# A nanobody against a STAS-like domain from Bacillales

A phenylalanine sits between a lysine and an isoleucine on one β-strand of the target, a STAS-like domain-containing protein from Bacillales. Its side chain is oily, while its backbone can form hydrogen bonds. The binder is a nanobody with three variable loops, CDR1 to CDR3.

Target sequence: MDGRLLIVKDEVDSISFNRDGDVIFDLIFSAFKRNEKVIVSFEDIYAVNTSFVNSAFIELLEFFSFEEIMKNLKFINSTKQINSTIIKRFKTEVAEKEKLQTT

Starting nanobody: EVQLVESGGGLVQPGGSLRLSCAASGRTSSIYGMAWFRQAPGQEREFVAGIVGSGGITLYADSVRGRFTNSRDNSKNTLYLQMNSLRAEDTAVYYCAADTDESGFFIEEPEGYDYWGQGTLVTVSS

This is the structural model for those sequences.
Amino acid sequence: MDGRLLIVKDEVDSISFNRDGDVIFDLIFSAFKRNEKVIVSFEDIYAVNTSFVNSAFIELLEFFSFEEIMKNLKFINSTKQINSTIIKRFKTEVAEKEKLQTT
Amino acid sequence: EVQLVESGGGLVQPGGSLRLSCAASGRTSSIYGMAWFRQAPGQEREFVAGIVGSGGITLYADSVRGRFTNSRDNSKNTLYLQMNSLRAEDTAVYYCAADTDESGFFIEEPEGYDYWGQGTLVTVSS
């Protein structure tokens, strides 16, 4: 399986705002639409906030199932803080979406 | 099902070299990624090196970068770890791991790998 490497520090000047995450989201979304997997590198980045994580990654749940995202999105060069923030946000959002399903 | 068998461990002097091999068998066409982890006595299991996809992305822990070379021979379903300039702190049991279900987000975390070898001991001692 081939993956496209996306180095966050090369794509955005900061990671403080939702618009920074939107840049990353657009790149991932475009790759997913072409059936490409994405490997995201947090080289030289040691922490993220929930605003960035929400706009960059969690918004993918509006367009793709969690299973599709897990299969096609991977992270490298991260820290415990970054990993914790990402997984907590995904788990929370998936649980909220499952709670709203009534079938 | 995938089976992983490590080989090549042993006793080596500081500054020496050693090559580890991990032979994969079974449903090897389902392997998305492979990695080496190590565990010293009293320590947590630590990422050493990994290869993701068809071999296009190779990762190294900072502690081994420049000294270790990770490579995969897809035709033989074998992962190699060439370890050069070995130090006492490299002493550990080295484990080969494979990801076959693509369910993990974090390549450097052991939880992303569903198959593991039994380990091979590397001792660096004068």

Every structure and binding outcome here is computed, and none comes from an experiment. Numbering runs sequentially along each chain and follows no antibody scheme. Each trial makes substitutions in the incumbent, the best design so far.

## Trial 1: S103G

S103 lies in the nanobody's CDR3. Its contacts are unknown, because the starting design has no reliable placement on the target. Which is predicted to bind more strongly, S103G or the starting design?

The variant, by a wide margin, and it becomes the incumbent. The backbone of G103 hydrogen-bonds to target K74. Glycine allows backbone angles that serine finds costly, which may let the loop settle against the strand.

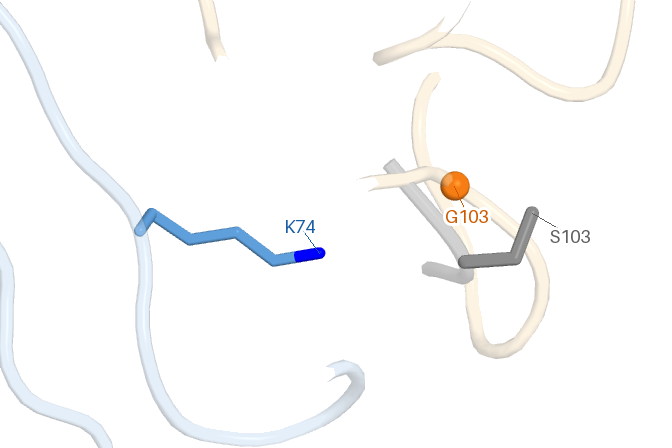
S103G near target K74, with the old side chain in gray, the new in orange and the target in blue. Only one of the repeated predictions is pictured each time, with dashes for its possible hydrogen bonds; the text counts only contacts that most of the models share.

## Trial 2: V52Y

V52, in CDR2, rests against target I39. Is predicted binding with V52Y tighter, looser or the same?

Looser, so valine stays. Y52 still meets I39, and binder E108 gains contact with target I76, but binder Y32 loses I39 and binder I57 loses target L5. The large ring probably crowds its neighbours.

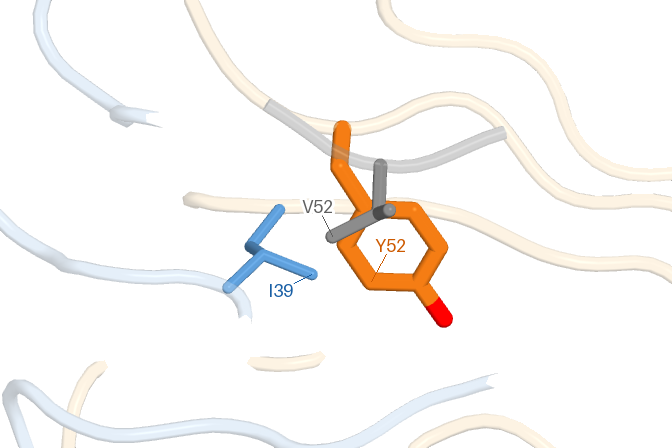
V52Y beside target I39.

## Trial 3: I107S

I107, in CDR3, lies against target K74 and I76 and shares a backbone hydrogen bond with target F75. Does I107S weaken or strengthen the modelled grip?

It weakens it greatly and is discarded. The variant has no dependable docked position. Serine could make the same backbone bond, so the likely losses are isoleucine's hydrophobic bulk and its preference for a strand shape.

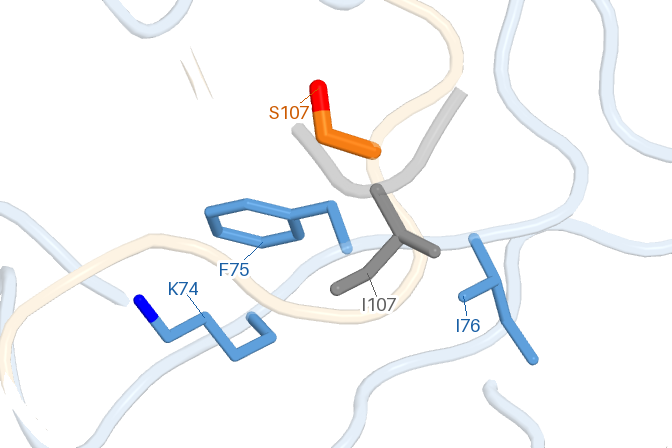
I107S overlaid on the earlier design's pose, with target K74, F75 and I76.

## Trial 4: Y32F

Y32, in CDR1, contacts target K37 and I39. How does Y32F rank against the incumbent in predicted binding?

The variant appears stronger and takes over. F32 keeps both contacts and adds target G3 and K74. Without a hydroxyl to accommodate, the ring may nestle better between I39 and the hydrocarbon stems of the lysines.

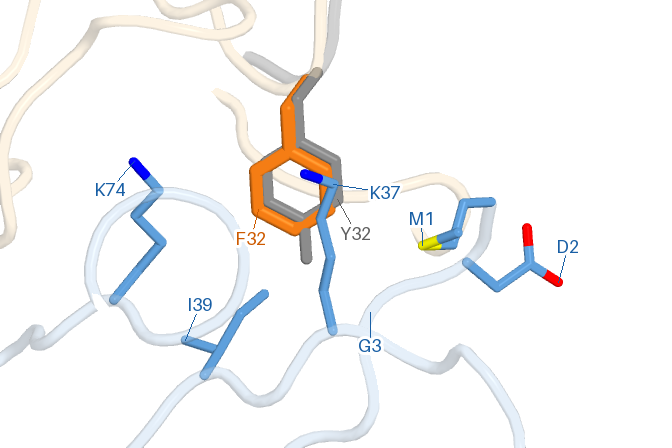
Y32F among target M1, D2, G3, K37, I39 and K74.

## Trial 5: G33A+G55E

Neither G33 in CDR1 nor G55 in CDR2 touches the target consistently. What is the computed verdict on G33A+G55E: tighter, looser or unchanged?

Tighter, and both substitutions are carried forward. Neither new residue makes a lasting target contact, though binder D101 now leans on target K71. Replacing glycines may stiffen the loops, but the contacts do not clearly explain the gain, and neither substitution can be credited alone.

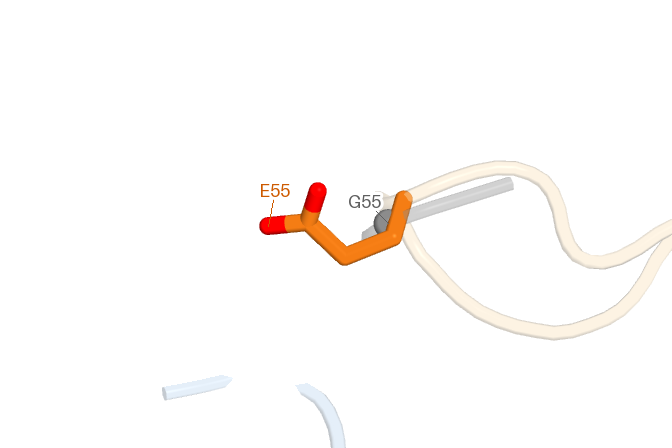
G55E, with no target residue near enough to be drawn.

## Trial 6: F105W

F105, in CDR3, fills a hydrophobic pocket of target F66, I69, M70, L73, F75, I87 and F90, and its backbone hydrogen-bonds to that of F75. Is F105W expected to help or harm the hold?

It harms the predicted hold severely, so F105 stays. W105 keeps the backbone bond but loses I69, L73 and I87. Binder G103 loses its bond to target K74, although binder D101 gains a salt bridge with target K37. The double ring seems too large to seat fully.

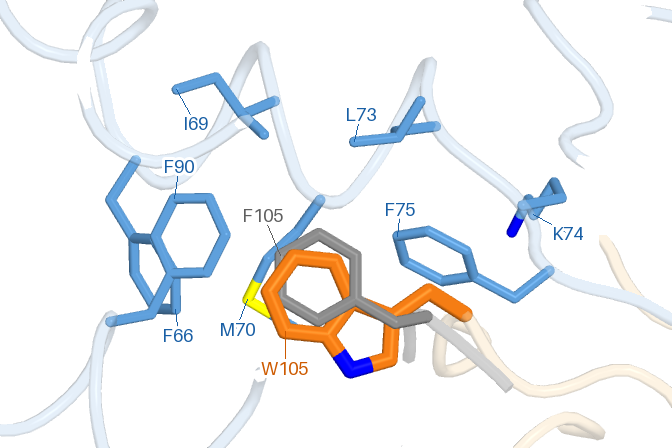
F105W with target F66, I69, M70, L73, K74, F75 and F90.

## Trial 7: D99T+F105Y

In CDR3, D99 forms a salt bridge with target K74, and F105 occupies the pocket. Which should bind more strongly, D99T+F105Y or the incumbent?

The incumbent, by far, in the prediction, and it remains. The variant cannot be placed with confidence. Threonine removes a charge partner, and tyrosine brings a hydroxyl to an oily pocket. Either or both could be responsible.

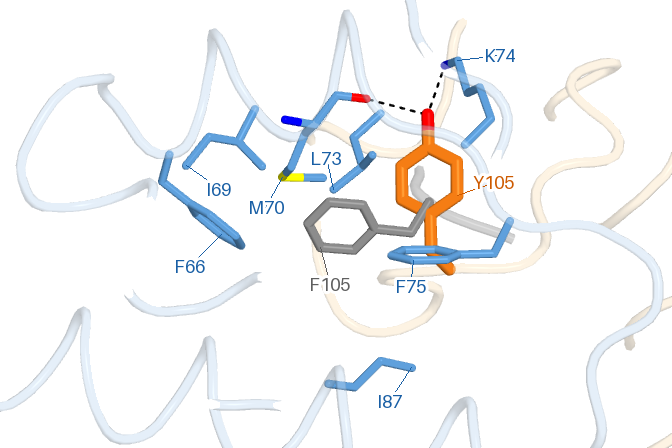
F105Y with target F66, I69, M70, L73, K74, F75 and I87.

## Trial 8: V52M

V52 in CDR2 contacts target I39. Does V52M make modelled binding tighter, looser or no different?

Looser, so it is set aside. M52 reaches target I76 as well as I39, but binder I57 loses target L5 and binder E109 loses a hydrogen bond to target N83. As with tyrosine, a larger side chain appears to disturb contacts elsewhere.

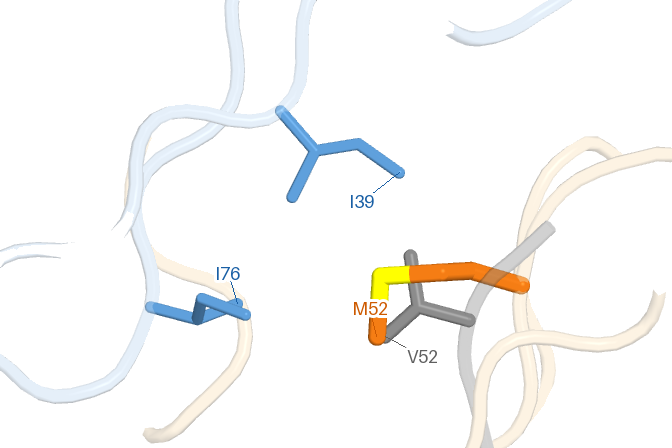
V52M beside target I39 and I76.

## Trial 9: S54N+E108L

S54 in CDR2 hydrogen-bonds to target D2, and E108 in CDR3 to the backbone of target N77 and S78. Does S54N+E108L strengthen or weaken the predicted grip?

It weakens it, and neither substitution is kept. N54 retains D2 and adds a bond to the backbone of target M1, while L108 only grazes target I76 and N77. Losing glutamate's hydrogen bonds is a plausible cause, but this pair cannot isolate it.

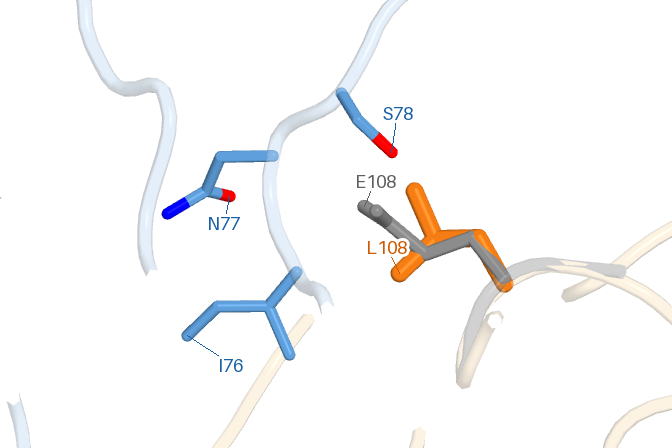
E108L near target I76, N77 and S78.

## Trial 10: F32S

F32 in CDR1 lies against target G3, K37, I39 and K74. Rank F32S against the incumbent: which has the stronger computed binding?

The incumbent, which stays. S32 makes no persistent target contact. Binder D101 and E102 gain salt bridges to target K37 and K71 respectively, but these apparently cannot replace the ring's packing.

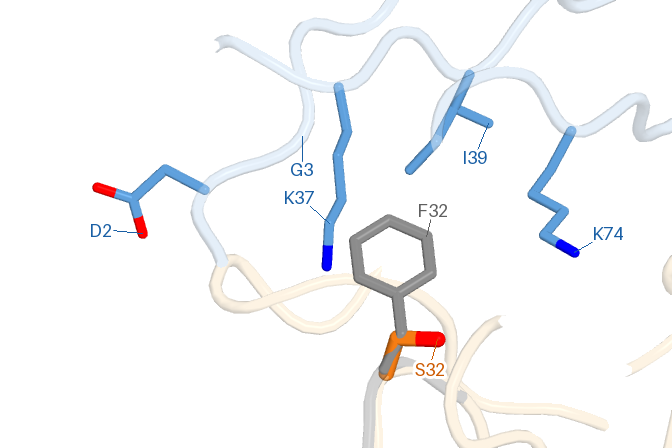
F32S with target D2, G3, K37, I39 and K74.

## Trial 11: F32L

F32L puts an aliphatic side chain where the CDR1 ring meets target G3, K37, I39 and K74. Tighter, looser or the same in the prediction?

Looser, and F32 is retained. L32 touches both lysines but misses G3 and I39. Hydrophobicity alone seems insufficient without the ring's breadth.

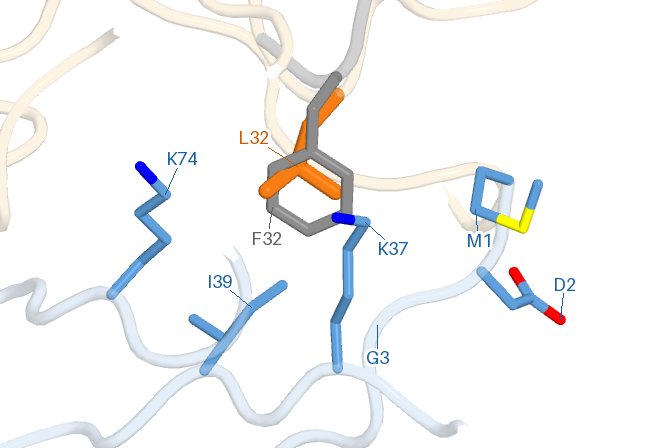
F32L with target M1, D2, G3, K37, I39 and K74.

## Trial 12: F105I

F105 in CDR3 spans the target pocket from F66 to F90. What does F105I do to the modelled grip?

It weakens it sharply and is dropped. I105 keeps the backbone bond but packs only against target M70, L73 and F75. As with tryptophan, the G103 bond to target K74 goes and a D101 salt bridge to target K37 appears. Isoleucine probably leaves much of the pocket empty.

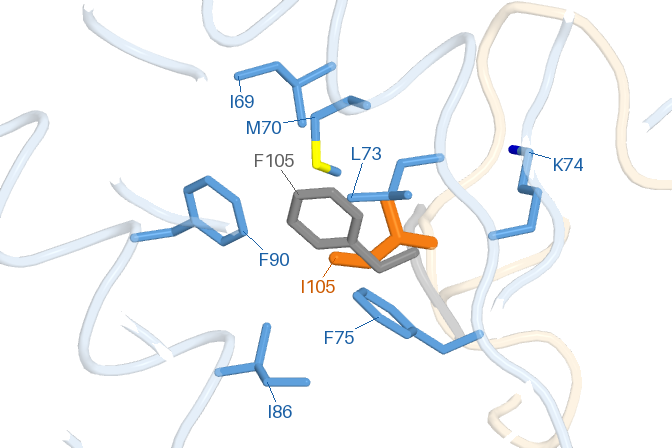
F105I with target I69, M70, L73, K74, F75, I86 and F90.

## Trial 13: G53K

G53, in CDR2, has no regular contact with the target. Which is predicted to bind more strongly, G53K or the incumbent?

The incumbent, so glycine remains. K53 merely brushes target M1 and D2. Binder F32 loses target G3, and binder S54 and E108 lose their bonds to target D2 and S78 respectively. The long side chain may displace the loop without gaining a salt bridge.

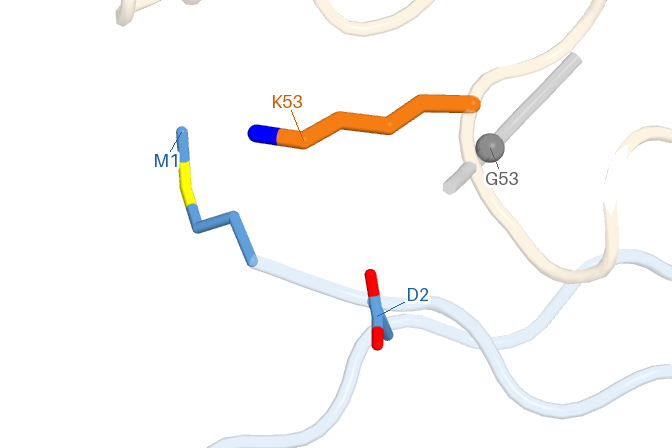
G53K near target M1 and D2.

## Trial 14: F106Q

F106, in CDR3, covers target F75, N83, I86 and I87. Is F106Q computed to bind more tightly, more loosely or equally?

Much more loosely, and it is not kept. Q106 holds only N83 and I87, and binder E108 loses its bond to target S78. A polar amide likely suits this largely hydrophobic patch poorly.

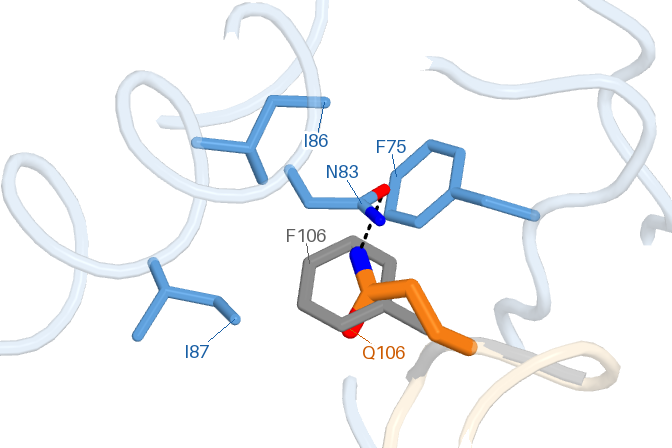
F106Q with target F75, N83, I86 and I87.

## Trial 15: F106I

F106I replaces the same CDR3 ring, over target F75, N83, I86 and I87, with a branched hydrocarbon. Does the predicted hold strengthen or weaken?

It weakens, though less than with glutamine, and F106 stays. I106 misses only I86, but binder G103 loses its bond to target K74 and binder F105 loses target L73. Oiliness seems to recover part of what the ring provides.

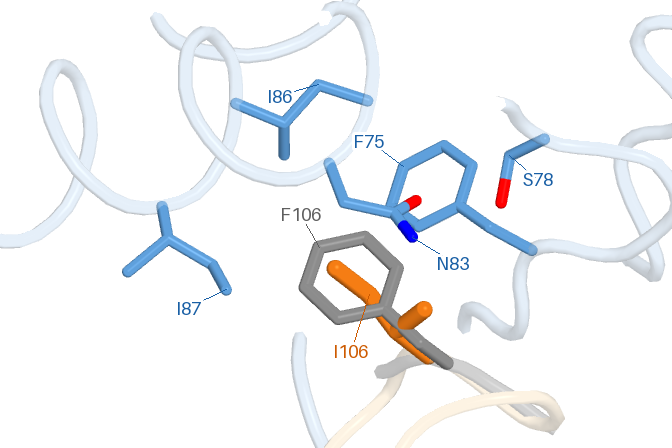
F106I with target F75, S78, N83, I86 and I87.

## Trial 16: F32H+S54G

F32 in CDR1 contacts target G3, K37, I39 and K74, while S54 in CDR2 bonds to target D2. Which ranks higher in predicted binding, F32H+S54G or the incumbent?

The incumbent, and both substitutions are discarded. H32 touches only target M1 and K37, G54 just skims M1, and binder E108 loses its bond to target S78. Poorer ring packing and the missing serine hydroxyl may both contribute.

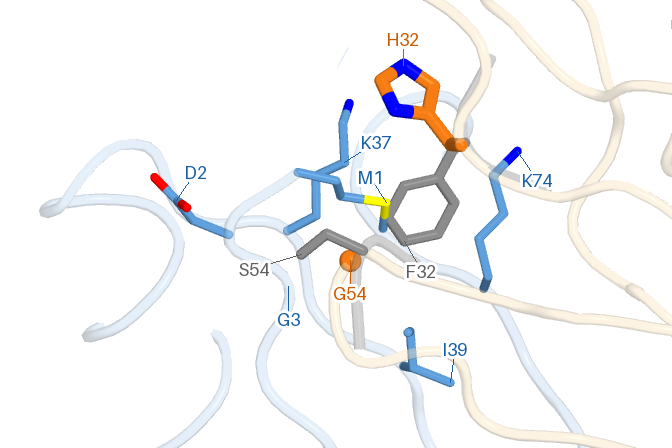
F32H+S54G with target M1, D2, G3, K37, I39 and K74.

## What this target wants

The best design overall is Y32F+G33A+G55E+S103G. It has a confidently modelled interface and is predicted to bind far better than the start.

Final nanobody: EVQLVESGGGLVQPGGSLRLSCAASGRTSSIFAMAWFRQAPGQEREFVAGIVGSEGITLYADSVRGRFTNSRDNSKNTLYLQMNSLRAEDTAVYYCAADTDEGGFFIEEPEGYDYWGQGTLVTVSS

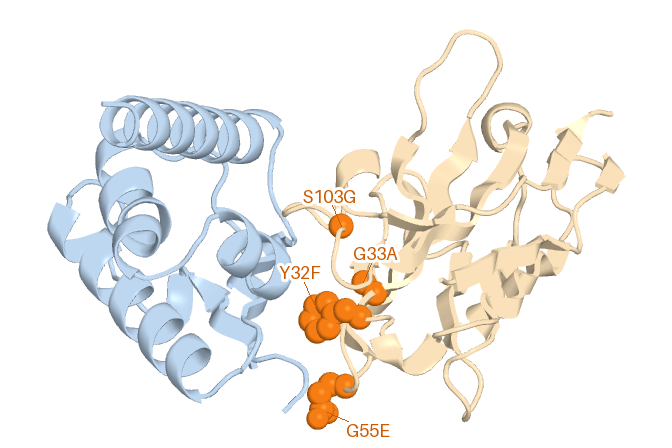
The whole final complex, with the target pale blue, the binder pale orange and side chains that differ from the start as orange spheres.

The predictions favor a CDR3 that pairs with the target's strand through backbone bonds from binder F105 and I107 to target F75. Binder position 105 does best with phenylalanine in the hydrophobic pocket, 106 with phenylalanine over target F75, I86 and I87, and 107 with isoleucine against target K74 and I76. Glycine at binder 103 appears to let this loop dock.

Around that core, the predictions favor phenylalanine at binder 32 and compact residues at 52 and 53. The best design also pairs binder D99, S54, E108 and E109 with target K74, D2, the N77–S78 backbone and N83 respectively, though none of these binder residues is tested alone. A33 and E55 are supported only together.

Avoid resizing the ring at binder 105, putting polar side chains at 106 or 107, or adding bulk at 52 and 53. In these models, new salt bridges at the rim do not make up for lost hydrophobic fit.